The surface covered by this nanobody lies on a bacterial acyl-ACP thioesterase, and it combines several strands with the N-terminus and neighbouring loops. All structures and binding outcomes here come from computation, and none has been measured.

Target sequence: MFYQEDYRPRLADYDRRGRLSYEAILQILETAGSHHSDTVNDSVIAGSQSGIAWILADWHVRIQKRPESGDELHIATWVRGKARAGAILRGFLVTDKSGNEMLRAEARTALYDTERGRPTRISEALFAAYGPEDEAVFEEGAVRLRPQEHYRRAMPLILRRSDIDYNNHVHNTRYMGFALEALPPEAYERDELKELCIAYLKPVKAGDAVTLKYSPVENTHAVAVFAGATPCALMEFA

Starting nanobody: QVQLQESGGGLVQAGGSLRLSCAASGNTSSVHLMGWYRQAPGKEREFVAAISRSGSIDYADSVKGRFTISRDNAKNTVYLQMNSLKPEDTAVYYCASLVNRYWGQGTQVTVSS

Computed backbone of the complex, before any changes:
């Protein structure tokens, strides 16, 4: 089933230039996916309280046209299919009122048994309830991110209390904001990222010694979030 | 490549009906979510209706209850049945393959008062 909704961005969704922030893009897409889950009685909140949780594994976002002040968004999302280790692929398309593409995305999520501490498979009944649509967002297949052997720069990141969710972990949407802090000033000020790839490897917890590492890689910006020596998130932007 | 060809436009009096067709040809394995947009003179193009290959449907509020979208997957054709037409429905109607971004050339619908 294609789940569809309209969204009028809130004032807080815009950056200082009146453009939809990269963090807001991820939040809006995640929220649309959550609304779809509600329509099939797969509430994220109820699931997390019963020992079953959806874990976001990665994003691939491609921005054709950055949404600006005054734009109203039309969001389509669908479960596309299954991936390895019980993961689910979800597609997204965002258009303006005229049907012009603004951005597209694919997310990979996994169902996690919190009681046993391991991934679990979605039931065939729940998967069927989503009404999967075999429509790919990207032709080039899954993007796999690897840590760089060397990073040009590293900086400590001091976590704020507001970065931590109720599970004592950094909220998934915060990593994009951390990555923006790691960008070279001219890349940050240009504000022209068109391709966002994010992989969530391990949660960062309150009290972890966090380091942002940055390197340019050809035409991309590679950012990694480390807790000690452990890579927790990998991000590549172009 | 996919080509989309609209047909069924024309002149009709208010309260009348028209049926639009959109035939997809070429590499049609990629046309899953299809829909209709319209553009009235001096206005921006706007969403009308969408239908997926599996039969999921969405309508703009302005056409709910008056327009019906349907699909024949064997013919790769999408239909728009337009009933109780109003002068405000006057526009060029475009067929689209939404995810793969193919657009038809448009068909004129004119509703006289």
């Amino acid at each position: 089933m294609f789940y569809q909704e309209d969204y009028r961005p809130r004032l807080a969704d815009y950056d200082r230039r009146g453009r939809l922030s990269y963090e807001a893009i991820l939040q809006i897409l995640e929220t649309a996916g959550s609304h779809h889950s509600d329509t099939v009685n797969d509430s994220v909140i109820a699931g997390s309280q019963s020992g079953i949780a959806w874990i976001l594994a990665d994003w691939h976002v491609r921005i054709q046209k950055r949404p600006e002040s005054g734009d109203e968004l039309h969001i389509a999302t669908w479960v596309r299919g299954k991936a390895r280790a019980g993961a689910i692929l979800r597609g997204f398309l965002v258009t303006d009122k005229s049907g012009n593409e603004m951005l597209r995305a694919e997310a990979r999520t996994a169902l996690y048994d919190t009681e046993r501490g391991r991934p679990t498979r979605i039931s065939e009944a729940l998967f069927a309830a989503y009404g999967p649509e075999d429509e790919a967002v990207f032709e080039e297949g899954a993007v796999r991110l690897r840590p760089q052997e060397h990073y040009r720069r590293a900086m400590p990141l001091i976590l704020r209390r507001s970065d931590i969710d109720y599970n004592n972990h950094v909220h998934n949407t915060r990593y994009m904001g951390f990555a923006l802090e790691a960008l070279p000033p001219e890349a940050y000020e240009r504000d022209e990222l068109k391709e966002l790839c994010i992989a969530y490897l391990k949660p960062v917890k309150a009290g972890d010694a966090v380091t942002l590492k940055y390197s340019p890689v050809e035409n991309t910006h590679a950012v990694a979030v480390f807790a000690g020596a452990t890579p927790c998130a990998l991000m590549e932007f172009a | 490549q996919v080509q989309l060809q609209e047909s069924g436009g024309g002149l009709v009096q208010a309260g009348g009906s028209l049926r639009l067709s959109c035939a997809a040809s070429g590499n049609t394995s990629s046309v899953h979510l299809m829909g209709w947009y319209r553009q009235a003179p001096g206005k921006e193009r706007e969403f009308v209706a969408a239908i997926s290959r599996s039969g999921s449907i969405d309508y703009a509020d302005s056409v709910k209850g008056r327009f019906t979208i349907s699909r024949d997957n064997a013919k790769n054709t999408v239909y728009l049945q337009m009933n109780s037409l109003k002068p405000e429905d006057t526009a060029v109607y475009y067929c689209a393959s939404l995810v793969n971004r193919y657009w038809g050339q448009g068909t004129q619908v004119t509703v006289s008062s």

Residues are numbered sequentially along each chain, without an antibody numbering scheme. At the start, the binder's CDR1 lies by target F2 and E135, CDR2 by F2, Q4 and E133, and CDR3 by W78, G99, R104 and E135. The framework meets the target's K97–N100 loop. Each step makes replacements in the template, meaning the best design so far, and is compared with it.

## Step 1: R101T

Under the R101T variant, interaction with the target is predicted to be essentially unaffected. In CDR3, the arginine hydrogen-bonds to the backbone of target G99, whereas the shorter threonine only grazes target E101. That bond appears dispensable, and the template is unchanged.

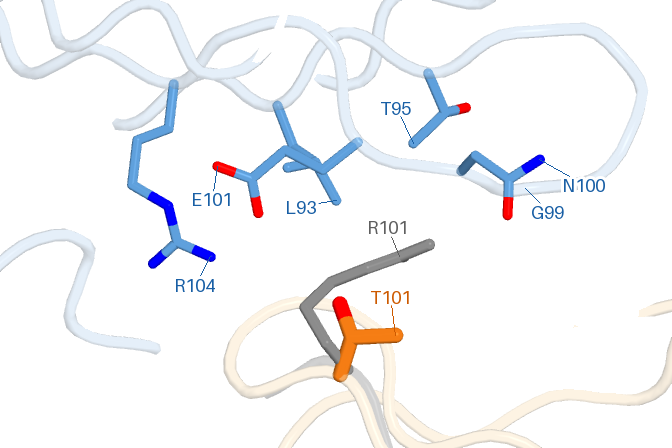
R101T near target G99, E101 and R104, with the old side chain gray, the new one orange and target residues blue. In every panel, a dashed line is a polar contact in that particular model; only those that persist from model to model count as bonds in the text.

## Step 2: H32Y+R101T

For H32Y+R101T, the predicted affinity declines. The CDR1 histidine rests against target E135, but the variant cannot be placed reliably, so its contacts are unknown. Since R101T alone is neutral, the tyrosine is the likely cause, perhaps because its larger ring lacks room. Neither replacement is kept.

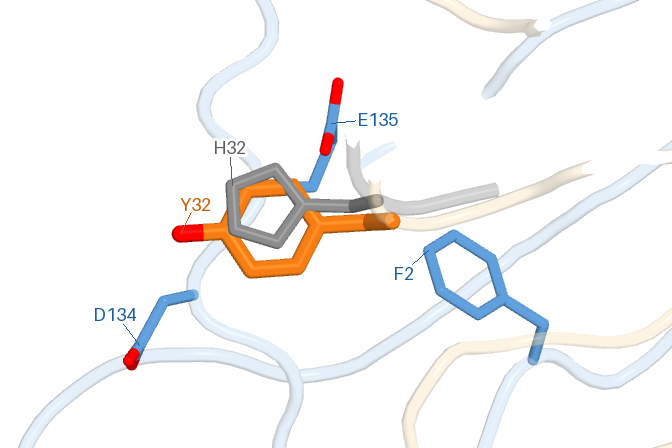
H32Y with target F2, D134 and E135.

## Step 3: N100S

With N100S, modelled binding goes up. The binder's CDR3 asparagine only brushes target E135, and the serine makes no consistent contact, so the contacts do not explain the gain. The smaller residue may suit the shape of the loop. N100S enters the template.

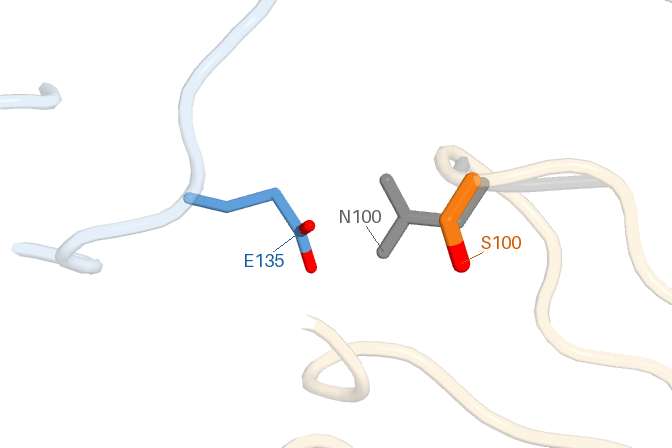
N100S beside target E135.

## Step 4: H32G

In this binder, H32G greatly boosts predicted binding. The histidine lies against target E135 and hydrogen-bonds to the backbone of D134. Glycine instead bonds to E135 through its own backbone. In the framework, binder F47 regains a backbone-to-backbone bond with target K97, and W103 settles against target G99. Removing the side chain plausibly lets CDR1 sit closer to the glutamate, which also fits the result with tyrosine. H32G is carried forward.

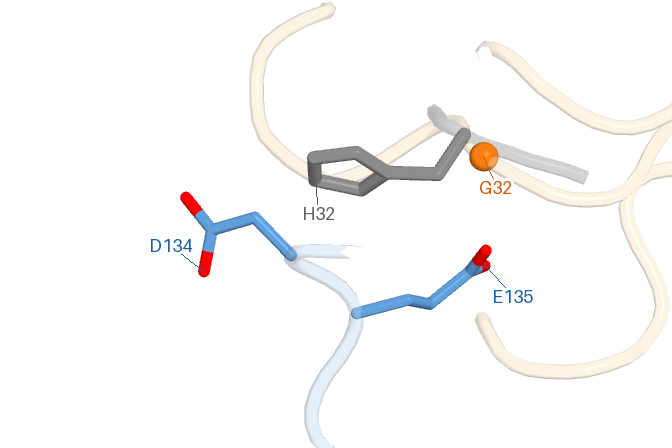
H32G with target D134 and E135.

## Step 5: D58Y+V99M

D58Y+V99M is computed to be roughly binding-neutral. In CDR2, the aspartate touches target Q4, while the tyrosine lies against F2 and hydrogen-bonds to its backbone. In CDR3, methionine keeps the valine's contacts with target W78, E135 and V137 and its backbone bond to R104, and also reaches L93.

However, the bonds from binder G32 to target E135 and from binder F47 to target K97 disappear. Gains and losses may cancel, and the template stands.

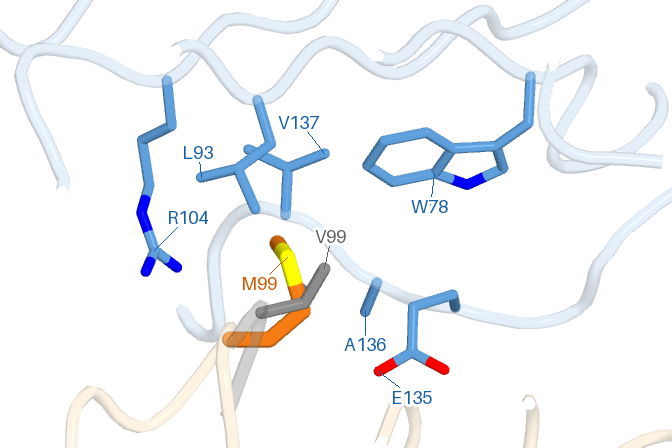
V99M among target W78, L93, R104, E135 and V137.

## Step 6: S30Y+V99M

Under S30Y+V99M, interaction with the target is predicted to be strongly disfavoured. The CDR1 serine scarcely meets target E135, whereas tyrosine reaches A136 and E139. The methionine now touches target F2 and A76 as well as W78, L93 and E135, but lacks the backbone bond to R104.

The whole binder shifts. CDR3 gains contacts, while binder F47, S52 and D58 lose their hold on target K97, E133 and Q4, respectively. Methionine is tolerated in step 5, which casts suspicion on the tyrosine, though neither replacement is tested alone. Both are dropped.

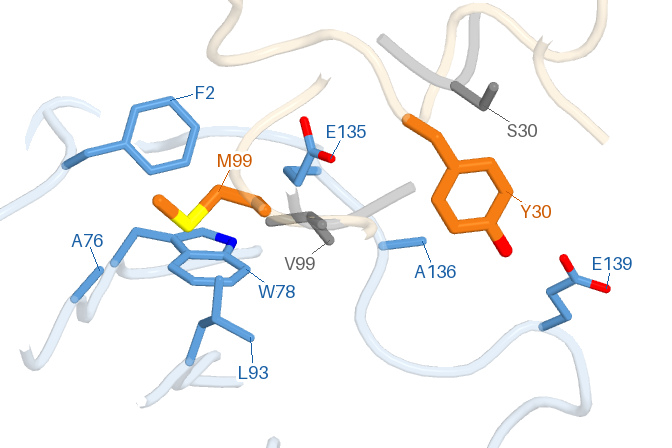
S30Y+V99M with target F2, W78, L93, A136 and E139.

## Step 7: D58Y

For D58Y alone, the predicted affinity holds about steady. Tyrosine again trades the contact with target Q4 for packing and a backbone bond at F2. Binder R101 bonds to target G99, but framework F47 and W103 lose their contacts with the same target loop. The exchange looks even, and the template keeps aspartate.

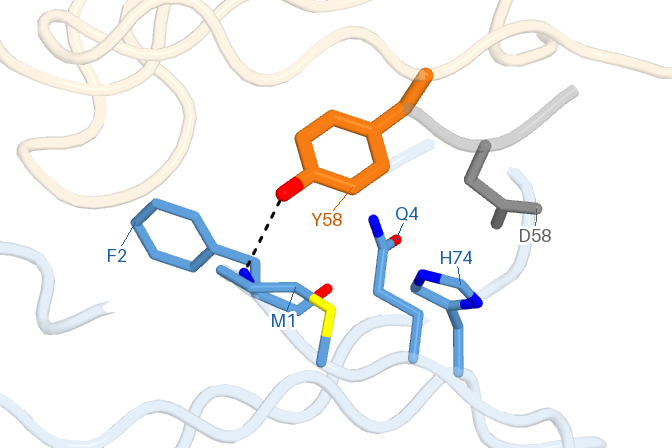
D58Y with target M1, F2 and Q4.

## Step 8: L98I

With L98I, modelled binding stays about where it is. The CDR3 leucine lightly touches target L93, T95, G99, E101 and R104, and isoleucine retains only the faint contact with L93. Nearby, binder R101 gains contacts with target G99 and E101. This conservative swap seems to matter little by itself and is not adopted here.

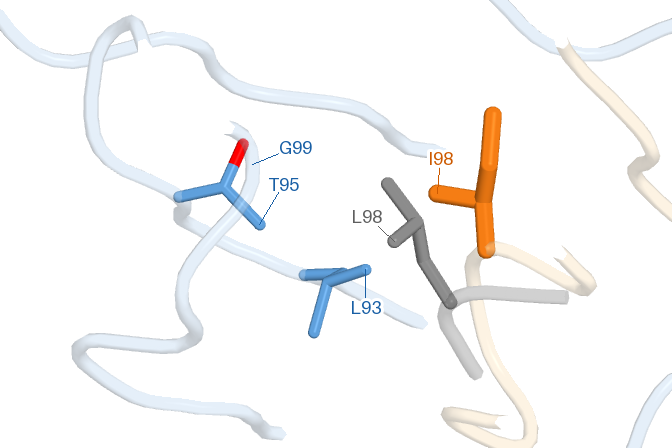
L98I near target L93, T95 and G99.

## Step 9: S56Q

In this binder, S56Q reduces predicted binding. The CDR2 serine touches target M1 and hydrogen-bonds to the backbone of F2. Glutamine keeps only the M1 contact, and binder D58 comes away from target Q4. The longer side chain probably fits poorly where a short hydroxyl can reach the backbone. Serine stays.

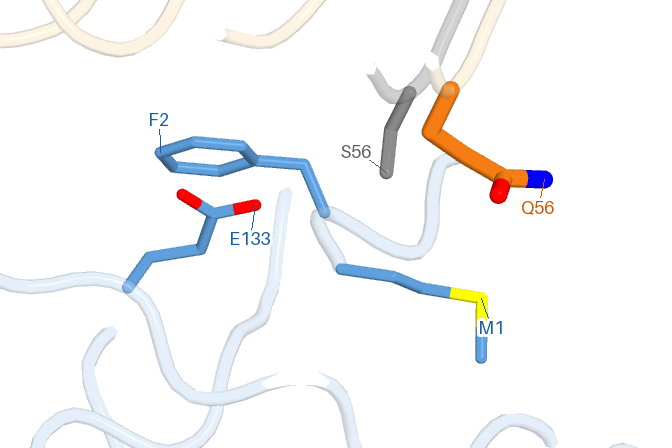
S56Q with target M1, F2 and E133.

## Step 10: R101G

R101G is expected to be close to binding-neutral. In this template the arginine forms a salt bridge with target E101 but also sits near the positively charged R104. Glycine has no lasting contact, so attraction and repulsion may be removed together. The template is unchanged.

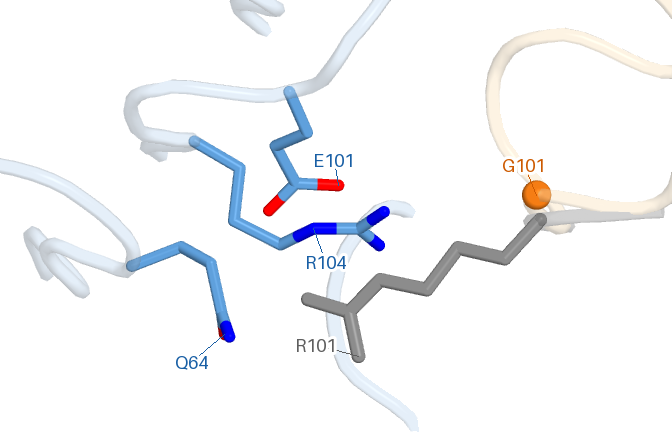
R101G near target E101 and R104.

## Step 11: S52K+D58L

Under S52K+D58L, the computed interaction is heavily disfavoured. In the template's CDR2, S52 rests on target F2 and hydrogen-bonds to E133, while D58 touches Q4. The variant has no dependable binding pose. Lysine might be expected to pair with E133, but it could be too long for the serine's space. The two effects cannot be separated, and both replacements are discarded.

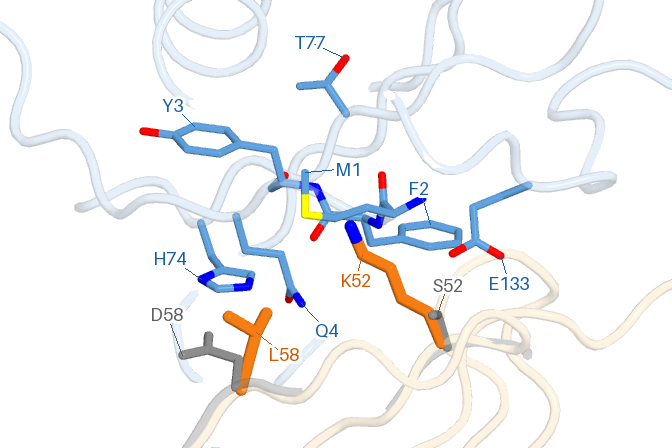
S52K+D58L laid onto the template's pose, with target F2, Q4 and E133.

## Step 12: D58R

For D58R, the predicted affinity falls. Arginine keeps the contact with target Q4, reaches H74 and forms a salt bridge with D6. Meanwhile, binder L33 loses its backbone bond to target E135, and binder S52 its bond to E133. A new ion pair at the edge apparently cannot pay for these losses, so the template stands.

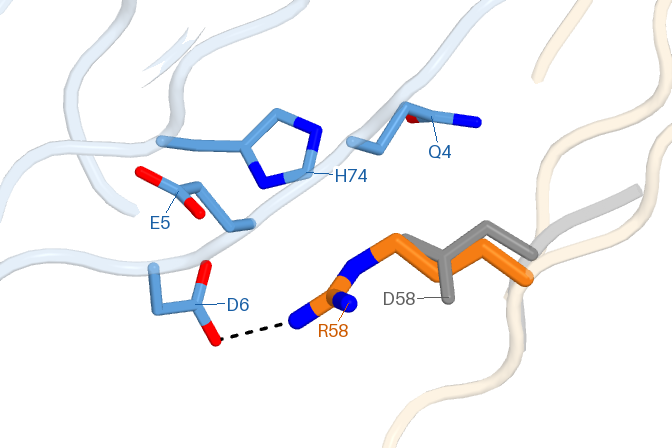
D58R with target Q4, D6 and H74.

## Step 13: D58Y+L98I

With D58Y+L98I, modelled binding goes up. Tyrosine leaves the aspartate's partner, target Q4, to lie against F2 and bond to its backbone. Isoleucine reduces the leucine's light contacts to L93 alone. As in step 7, binder R101 bonds to target G99 while F47 and W103 lose their contacts.

Each replacement is neutral alone, and the contacts do not show why the pair does better. Two small benefits may add up. Both enter the template.

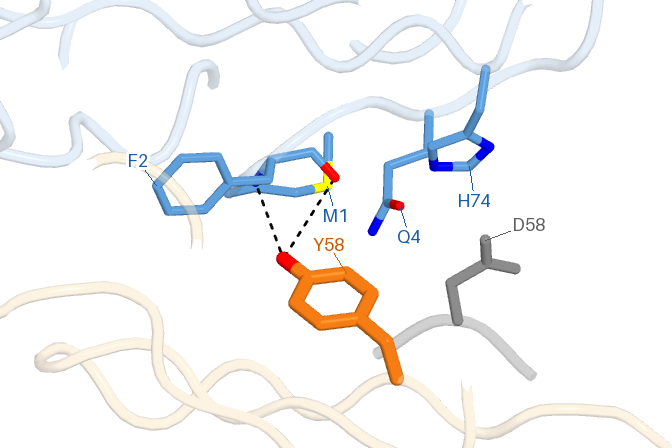
D58Y with target M1, F2 and Q4.

## Step 14: G32Q+R101H

In this binder, G32Q+R101H sharply reduces predicted binding. Glutamine keeps the glycine's backbone bond to target E135 and adds packing against F2, D134 and E135. Histidine gives up the arginine's bond to target G99 and salt bridge with E101, instead touching L93 and hydrogen-bonding to E101.

Binder position 101 has tolerated threonine and glycine, so renewed bulk at position 32 is the likelier cause, although it is not isolated. Neither replacement is kept.

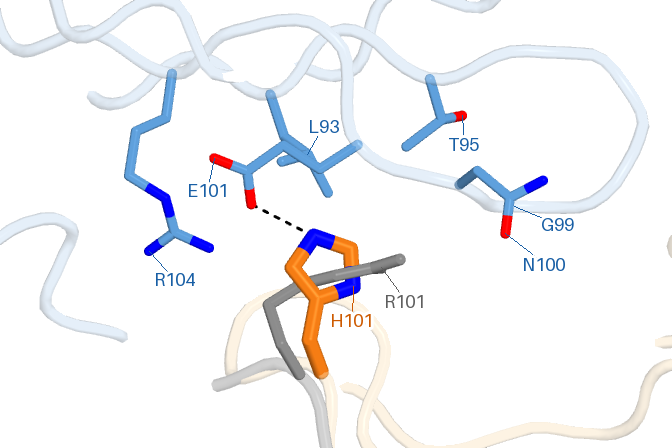
R101H among target L93, G99, E101 and R104.

## Step 15: S56A+Y58L

S56A+Y58L is a large predicted loss for binding. The serine here only skims target M1 and E133, and alanine only skims F2. Leucine touches target Q4 in place of the tyrosine's packing and hydrogen bond at F2. Binder S52 also loses its bond to target E133, while L33 and F47 gain contacts with target Q4 and K97. Removing both hydroxyls may loosen CDR2, but the share of each is unknown. The template stands.

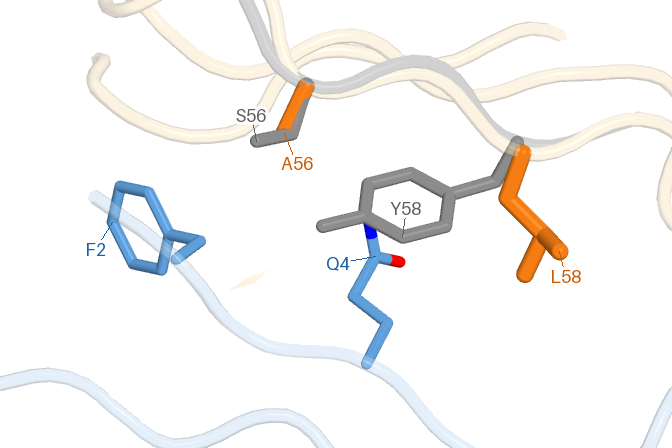
S56A+Y58L with target F2 and Q4, the old binder laid onto the new pose.

## Step 16: Y58P

Under Y58P, interaction with the target is predicted to be strongly disfavoured. Proline touches target Q4 and loses the tyrosine's hold on F2, although binder F47 regains its bond to target K97. Aspartate serves reasonably well without reaching F2, so proline probably carries an extra cost: lacking a backbone NH, it may distort the binder's strand. Tyrosine stays.

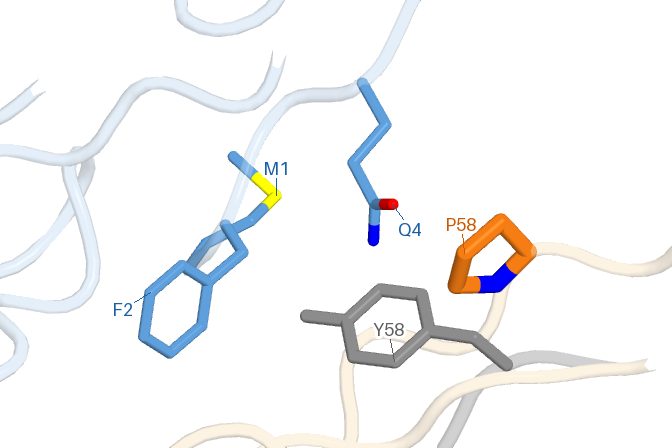
Y58P with target M1, F2 and Q4.

## What the predictions favour

The best design is H32G+D58Y+L98I+N100S, from step 13. Its modelled interface is confident, and it is predicted to bind far better than the starting nanobody.

Final sequence: QVQLQESGGGLVQAGGSLRLSCAASGNTSSVGLMGWYRQAPGKEREFVAAISRSGSIYYADSVKGRFTISRDNAKNTVYLQMNSLKPEDTAVYYCASIVSRYWGQGTQVTVSS

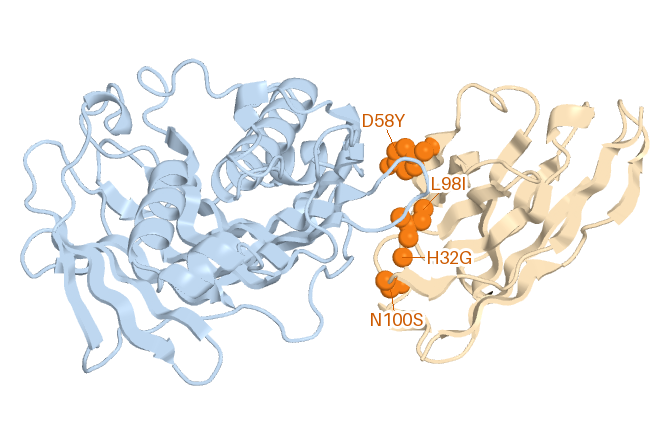
The final complex, with the target pale blue, the binder pale orange and side chains that differ from the start as orange spheres.

The predictions favour a close approach to target E135, with backbone hydrogen bonds from binder G32 and L33. Glycine at position 32 gives the largest gain. Target F2 is covered by binder L33, S52 and Y58, and short hydroxyl side chains at binder positions 52 and 54 bond to target E133. Serine is also the preferred residue among those tried at 56.

In CDR3, the models favour a hydrophobic residue at 99 against target W78, with its backbone bonded to R104, and serine over asparagine at 100. Isoleucine at 98 helps only together with tyrosine at 58, while position 101 tolerates losing its arginine. Framework Y37 and R45 hold the target's S98–N100 loop, though neither is varied.

The features to avoid are bulk at binder position 32, glutamine at 56, and arginine or proline at 58. Tyrosine at 30, lysine at 52 and leucine at 58 are suspect, but appear only in pairs. On this surface, added contacts are not predicted to help when they come at the cost of the hydrogen bonds to target E133 and E135.